# Mutating a minibinder against transcription elongation factor GreAB

The target is the bacterial transcription elongation factor GreAB, possibly a single domain of it.

Target sequence: MDKSALAAQLVAKVRESIAVAERELASACEAARHVACAKERREDNRMAIEYGGLANGQKRRVAQGRQILAMVESFHPRPIPSSGRVALGAVVEVEDEDDGSGRTFFLAPAGAGIELSGPGGDGFLSVVTPHSPMGRAVMGQELGDAVDVTVEGVTRSWEITWLE

Starting minibinder: SPSRAREVGFRIALSFIAAFGSDPAELEALLESEIPKSFESFDDAWAFILDFFKKHRDQLKEPFLKFLENQ

All structures and effects described here are computed predictions, and none comes from a measurement.

## F16I

Binder residue F16, in helix 1, rests against the target's loop prolines P109 and P130. Compared with the starting sequence, F16I is predicted to bind far more weakly, and the binder can no longer be placed reliably on the target. Prolines often stack against aromatic rings, and the shorter, branched isoleucine probably cannot replace that flat surface.

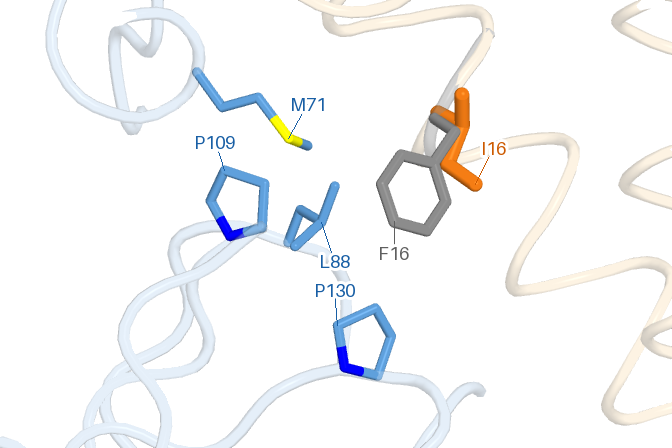
F16I beside target residues M71, L88, P109 and P130, with the old side chain in gray, the new one in orange and the target's residues in blue. Only one of the repeated predictions is pictured each time, with dashes for its possible hydrogen bonds; only those that persist from model to model count as bonds in the text.

## I12L and A19E

In binder helix 1, I12 contacts target P130 and M139, while A19 only grazes target F75 and L88. Together, I12L and A19E greatly destabilize the modelled complex, leaving no dependable binding arrangement. Leucine may fit poorly where isoleucine sits, or glutamate may bring a charge too near nonpolar groups; the pair does not separate these possibilities.

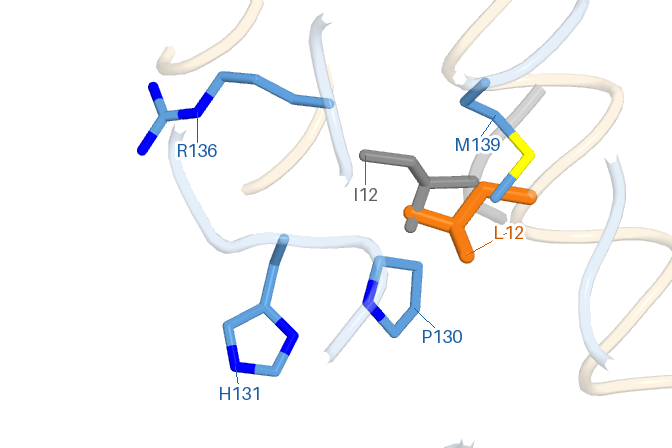
I12L with target residues P130, H131, R136 and M139.

## R11Y

R11, in binder helix 1, lies close to another positive charge, the target's R85. The R11Y design is expected to bind about as strongly as the parent sequence, which is retained. Tyrosine lies against target R85 and G140, and binder A19 gains contact with target F75. Since removing the like charge brings no benefit, the repulsion may be mild, perhaps screened by water.

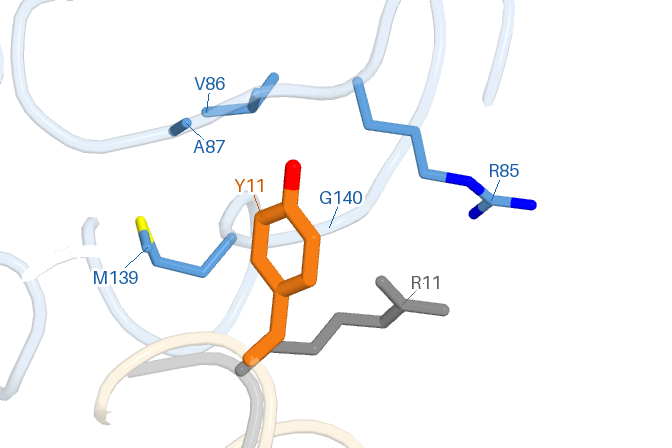
R11Y with target residues R85, V86, A87, M139 and G140.

## S15T and F67L

Binder S15, in helix 1, touches target L88, and binder F67, in helix 4, touches target M71. The prediction for S15T with F67L is a large loss in affinity.

Threonine hydrogen-bonds to the backbone of target L88 and contacts L88, P130 and M139, while leucine still reaches M71. These contacts do not explain the loss. Threonine's branch may sit badly in the helix, or the ring at binder position 67 may be missed.

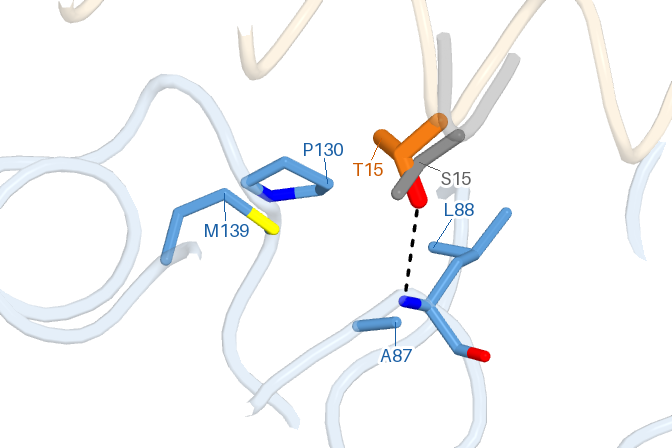
S15T with target residues A87, L88, P130 and M139.

## S15L and F42S

S15L replaces the small binder residue next to target L88, and F42S removes a ring in helix 3 that lies against target H131 and R136. Predicted binding is much weaker than for the parent sequence, and the binder's placement becomes uncertain. Crowding by leucine, a gap left by serine, or both could be responsible.

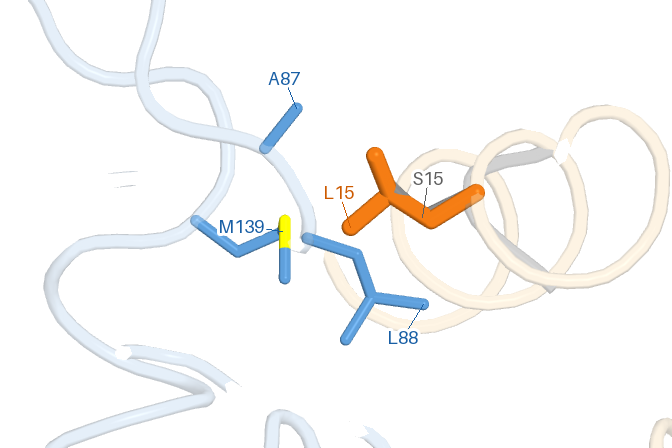
S15L, laid onto the parent's pose, with target residues A87, L88 and M139.

## N70L

N70, in binder helix 4, touches target Q67 and forms a hydrogen bond with it. N70L leaves the computed stability of the complex essentially unchanged and is not adopted. Leucine keeps the contact without the hydrogen bond, which suggests that this bond is worth little more than those the two amides could make with water.

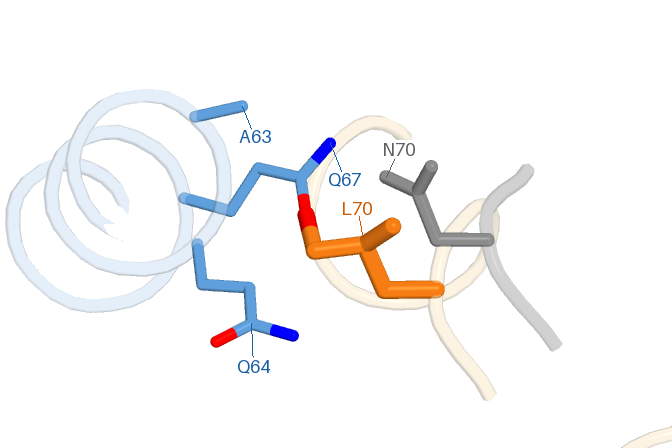
N70L with target residues A63, Q64 and Q67.

## F64E

Binder F64, in helix 4, sits against M71 in a target helix. The F64E design is predicted to bind more weakly than the parent sequence. Glutamate makes no lasting contact with the target; binder P63 also loses target S74, while binder F20 picks up target F75. A charged group is probably a poor substitute for nonpolar cover on the methionine.

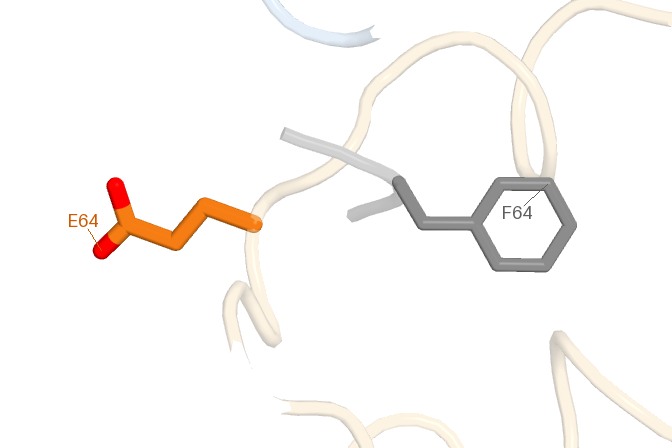
F64E, with the parent binder laid onto the new pose and no target residue close enough to be drawn.

## A19Q and F64M

A19Q lengthens a binder side chain that scarcely reaches target F75 and L88, and F64M replaces the ring beside target M71. The likely result is a gain in predicted affinity, and both mutations enter the parent sequence.

Glutamine lies against target F75 and hydrogen-bonds to the backbone of H76, while methionine preserves the nonpolar contact with M71. A neutral amide is well suited to an exposed loop backbone, although this design alone cannot apportion the gain.

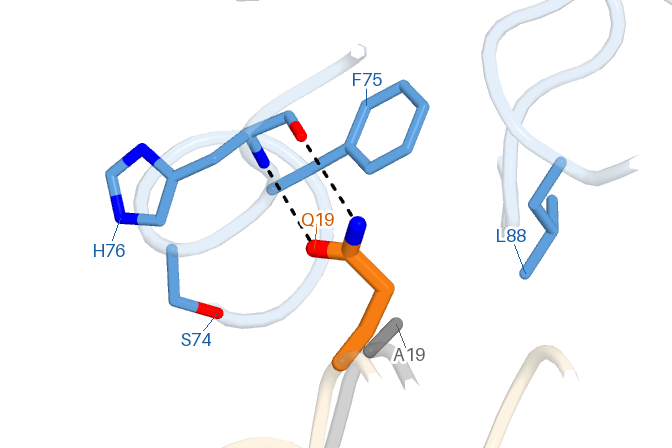
A19Q with target residues S74, F75, H76 and L88.

## P63D and F67Y

In helix 4 of the new parent, P63 contacts target A70, M71 and S74, and F67 contacts target M71. With P63D and F67Y, predicted binding is about equivalent, so the parent sequence stands.

Aspartate retains only A70, whereas tyrosine reaches target Q67, M71 and A110. In binder helix 1, I12 gains target R136, Q19 gains target L88, and S15 hydrogen-bonds to the L88 backbone. Gains and losses may cancel, or each may be small.

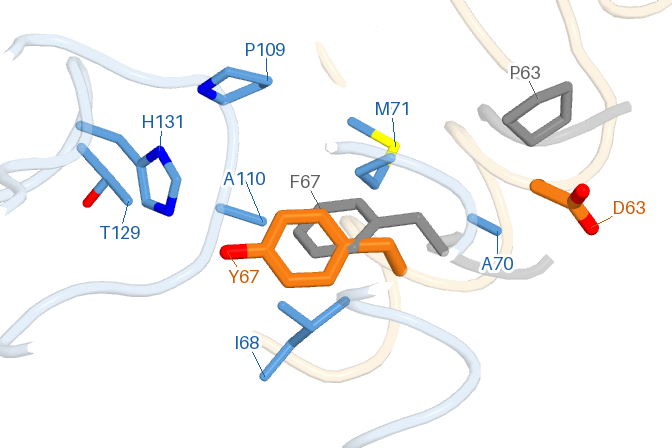
F67Y and P63D with target residues including A70, M71, P109 and A110.

## F16L and W46Y

Binder F16 now sits among target M71, L88, P109 and P130, and W46, in binder helix 3, lies against target H131. F16L with W46Y strongly destabilizes the predicted complex.

Tyrosine still meets H131, but leucine keeps only a glancing contact with L88. This echoes F16I and suggests that aliphatic side chains fill the site poorly, though the smaller ring at position 46 may share the cost.

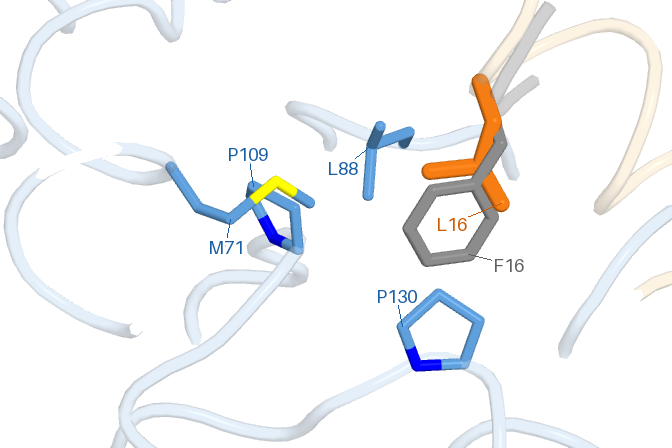
F16L with target residues M71, L88, P109 and P130.

## S15D

S15D places a carboxylate where the binder's serine touches target L88. This design is predicted to bind far more strongly than the parent sequence and replaces it.

Aspartate keeps the contact with L88 and hydrogen-bonds to its backbone. Elsewhere, binder D43 forms a salt bridge with target R136, and binder F16 loses contact with L88. Threonine and serine have each bonded to that backbone in designs that did not improve, so a hydrogen bond alone may not suffice. A short, charged acceptor probably suits the loop especially well, and the new salt bridge may contribute.

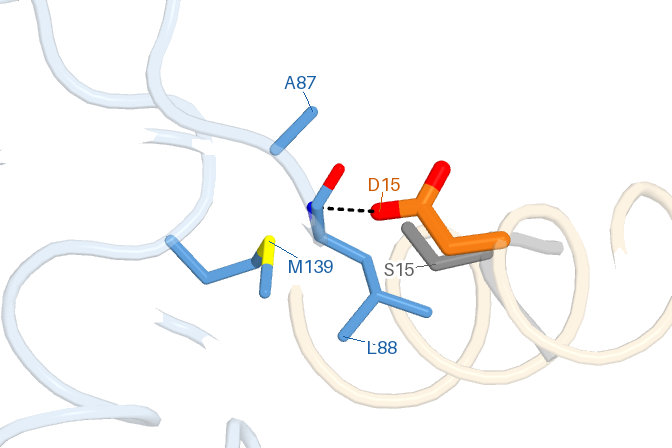
S15D with target residues A87, L88 and M139.

## D15P and F20T

D15P removes the binder's new link to the target L88 backbone, and F20T removes a helix 1 ring that contacts target M71, S74 and P109. A large loss in affinity is predicted, with no well-defined position for the binder. Proline lacks the carboxylate and tends to distort helices, while threonine covers much less surface than phenylalanine. Either change could account for the loss.

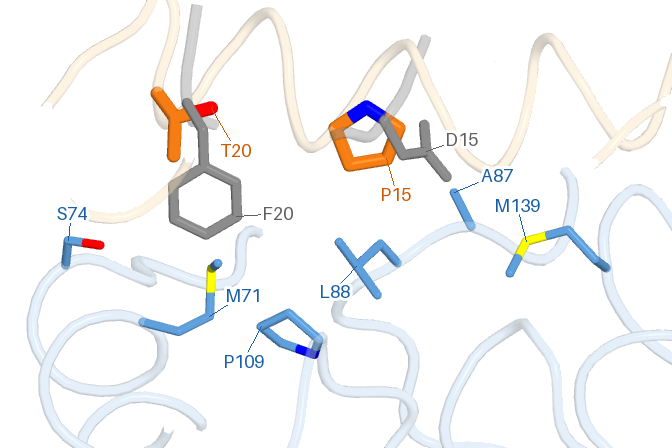
D15P and F20T with target residues including M71, S74, L88 and P109.

## F42L

Binder F42 spans target H131 and R136. Relative to the parent sequence, F42L gives weaker predicted binding. Leucine holds on to R136 but loses H131, so the ring's reach and flat face appear to be needed to engage both.

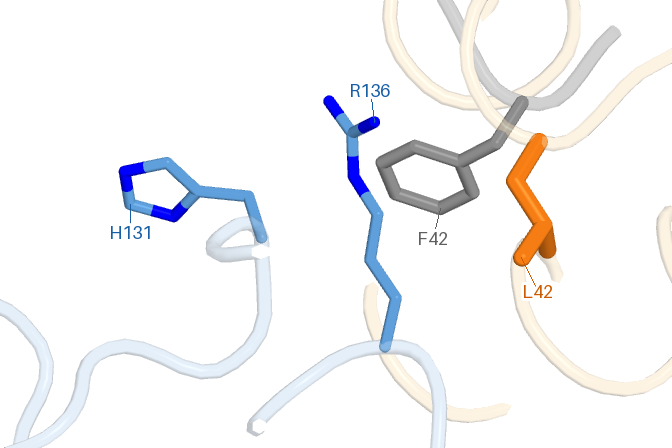
F42L with target residues H131 and R136.

## V8G and I12R

In binder helix 1, V8 touches target R136, and I12 touches target P130 and M139. V8G with I12R severely destabilizes the modelled complex, and no reliable arrangement emerges. Glycine removes a side chain and favors helices poorly, while arginine brings a positive charge to a nonpolar patch near the target's R136. Their separate costs are unknown.

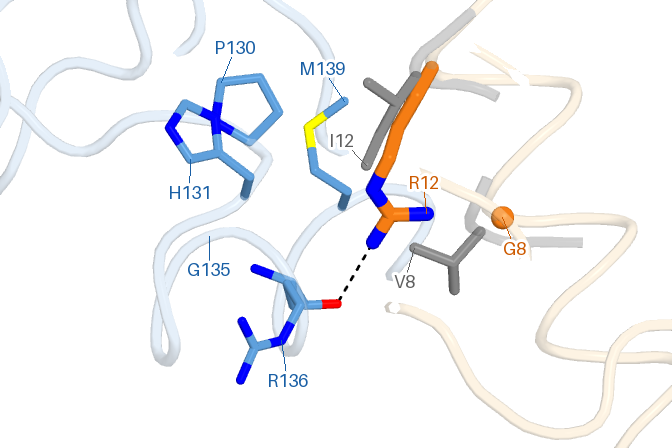
I12R and V8G with target residues P130, H131, G135, R136 and M139.

## R11Y and F67W

Binder R11 remains near target R85 and now also touches G140, while binder F67 contacts target M71. The design carrying R11Y and F67W is expected to bind about as well as the parent sequence, and neither mutation is kept.

Tyrosine hydrogen-bonds to the backbone of target V86 and contacts A87, M139 and G140; tryptophan stays on M71. As with R11Y alone, the added contacts bring no evident benefit, and position 67 appears to have room for a larger ring.

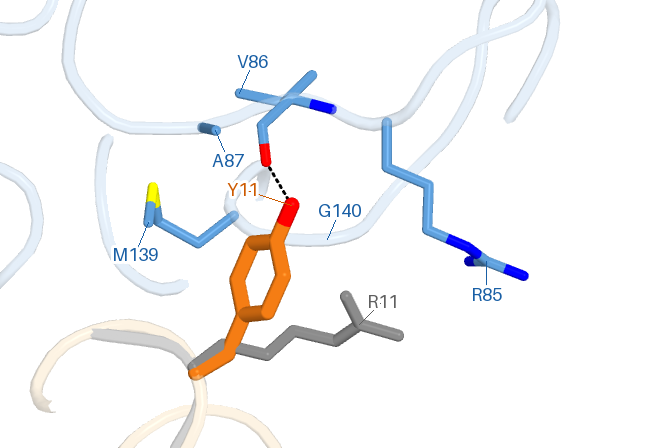
R11Y with target residues R85, V86, A87, M139 and G140.

## M64F

M64F restores the binder's original phenylalanine in place of the methionine touching target M71. Predicted affinity shows no real difference, so methionine stays. Both residues contact M71, as glutamate did not, suggesting that nonpolar bulk matters more here than exact shape. The result also points to A19Q as the likelier source of the earlier joint gain, although the parent has since acquired D15.

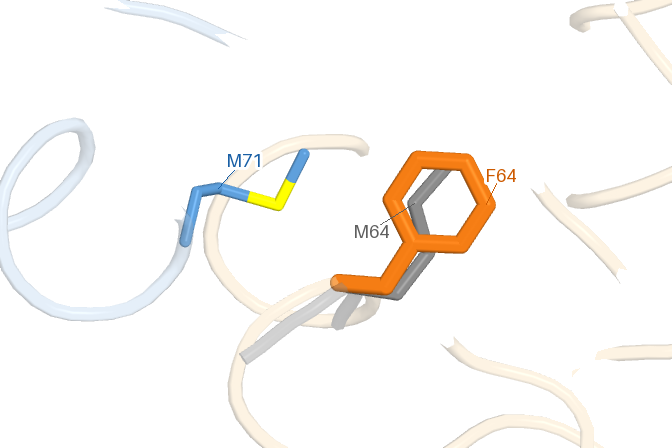
M64F with target residue M71.

## K66L

K66, in binder helix 4, only brushes target Q67 and A70. K66L is equivalent to the parent sequence in predicted binding and is set aside. Leucine is just as loosely engaged, and binder P63 loses contact with target S74. The position is probably too peripheral for a nonpolar side chain to bury much surface.

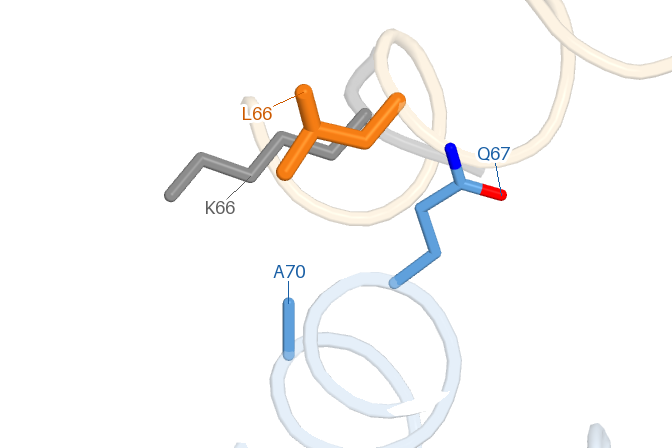
K66L with target residues Q67 and A70.

## D43E

D43, in binder helix 3, forms a salt bridge with target R136. D43E leaves the modelled complex about as stable as before, and the parent keeps aspartate. Glutamate makes the same salt bridge, presumably because the flexible arginine can accommodate either length of side chain.

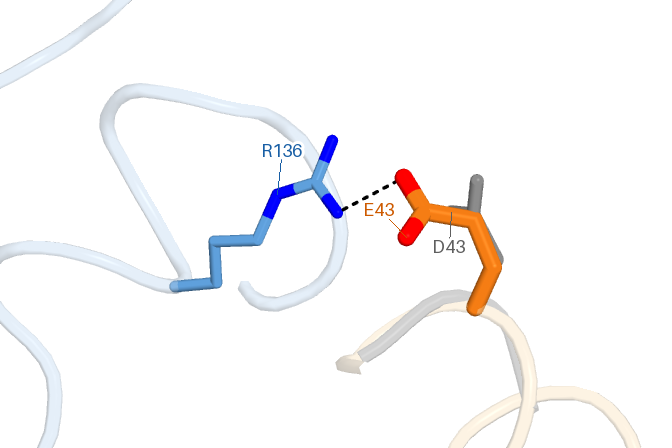
D43E with target residue R136.

## K66R

K66R keeps the positive charge on the binder residue that skims target Q67 and A70. The design is predicted to bind about as strongly as the parent sequence and is not carried forward. Arginine makes the same faint contacts, and binder P63 again loses target S74. Similar results for lysine, leucine and arginine suggest that this position contributes little.

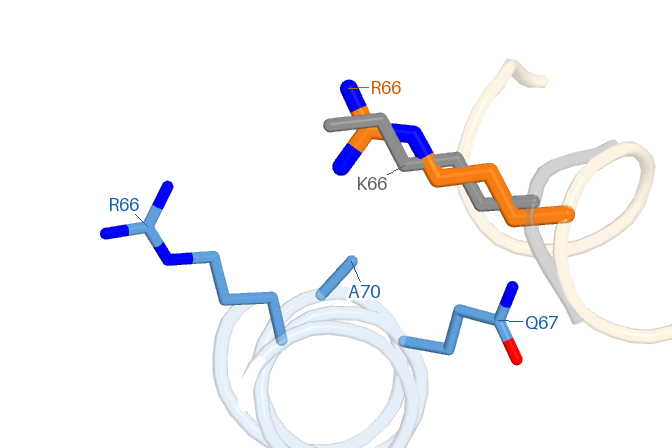
K66R with target residues R66, Q67 and A70.

## What the target wants from a binder

The best design carries S15D, A19Q and F64M. It is predicted to bind far more strongly than the starting sequence, and its interface is modelled with confidence.

Final sequence: SPSRAREVGFRIALDFIAQFGSDPAELEALLESEIPKSFESFDDAWAFILDFFKKHRDQLKEPMLKFLENQ

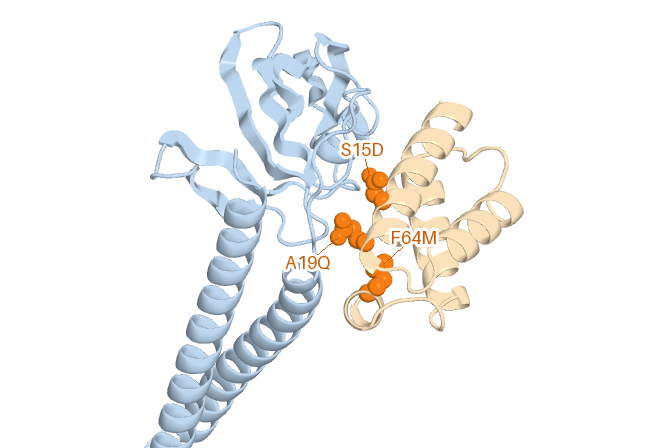
The whole final complex, with the target in pale blue, the binder in pale orange and the side chains that differ from the start as orange spheres.

The predictions favor a nonpolar center on binder helix 1, with polar side chains that reach the backbone of the target's loops. Phenylalanine is preferred at binder position 16, against target M71, P109 and P130. Binder I12, on target P130 and M139, and F20, on target M71, S74 and P109, are also worth preserving, as is V8 beside target R136, though these were changed only in pairs. The clearest gain comes from aspartate at position 15, bonded to the target's L88 backbone. Glutamine at position 19, bonded to the target's H76 backbone, probably adds to it.

On helix 3, the predictions favor phenylalanine at position 42, across target H131 and R136, with W46 also meeting H131. Either aspartate or glutamate at position 43 pairs with R136. On helix 4, target M71 is well served by methionine or phenylalanine at position 64 and, less certainly, by an aromatic residue at 67. Binder positions 11, 66 and 70 tolerate the substitutions tried without a predicted gain.

The changes to avoid, on these predictions, are aliphatic replacements for the rings at positions 16 and 42 and a negative charge at 64. Threonine, leucine or proline at 15, leucine or arginine at 12, and glutamate at 19 also warrant caution, although each appears only alongside a second mutation.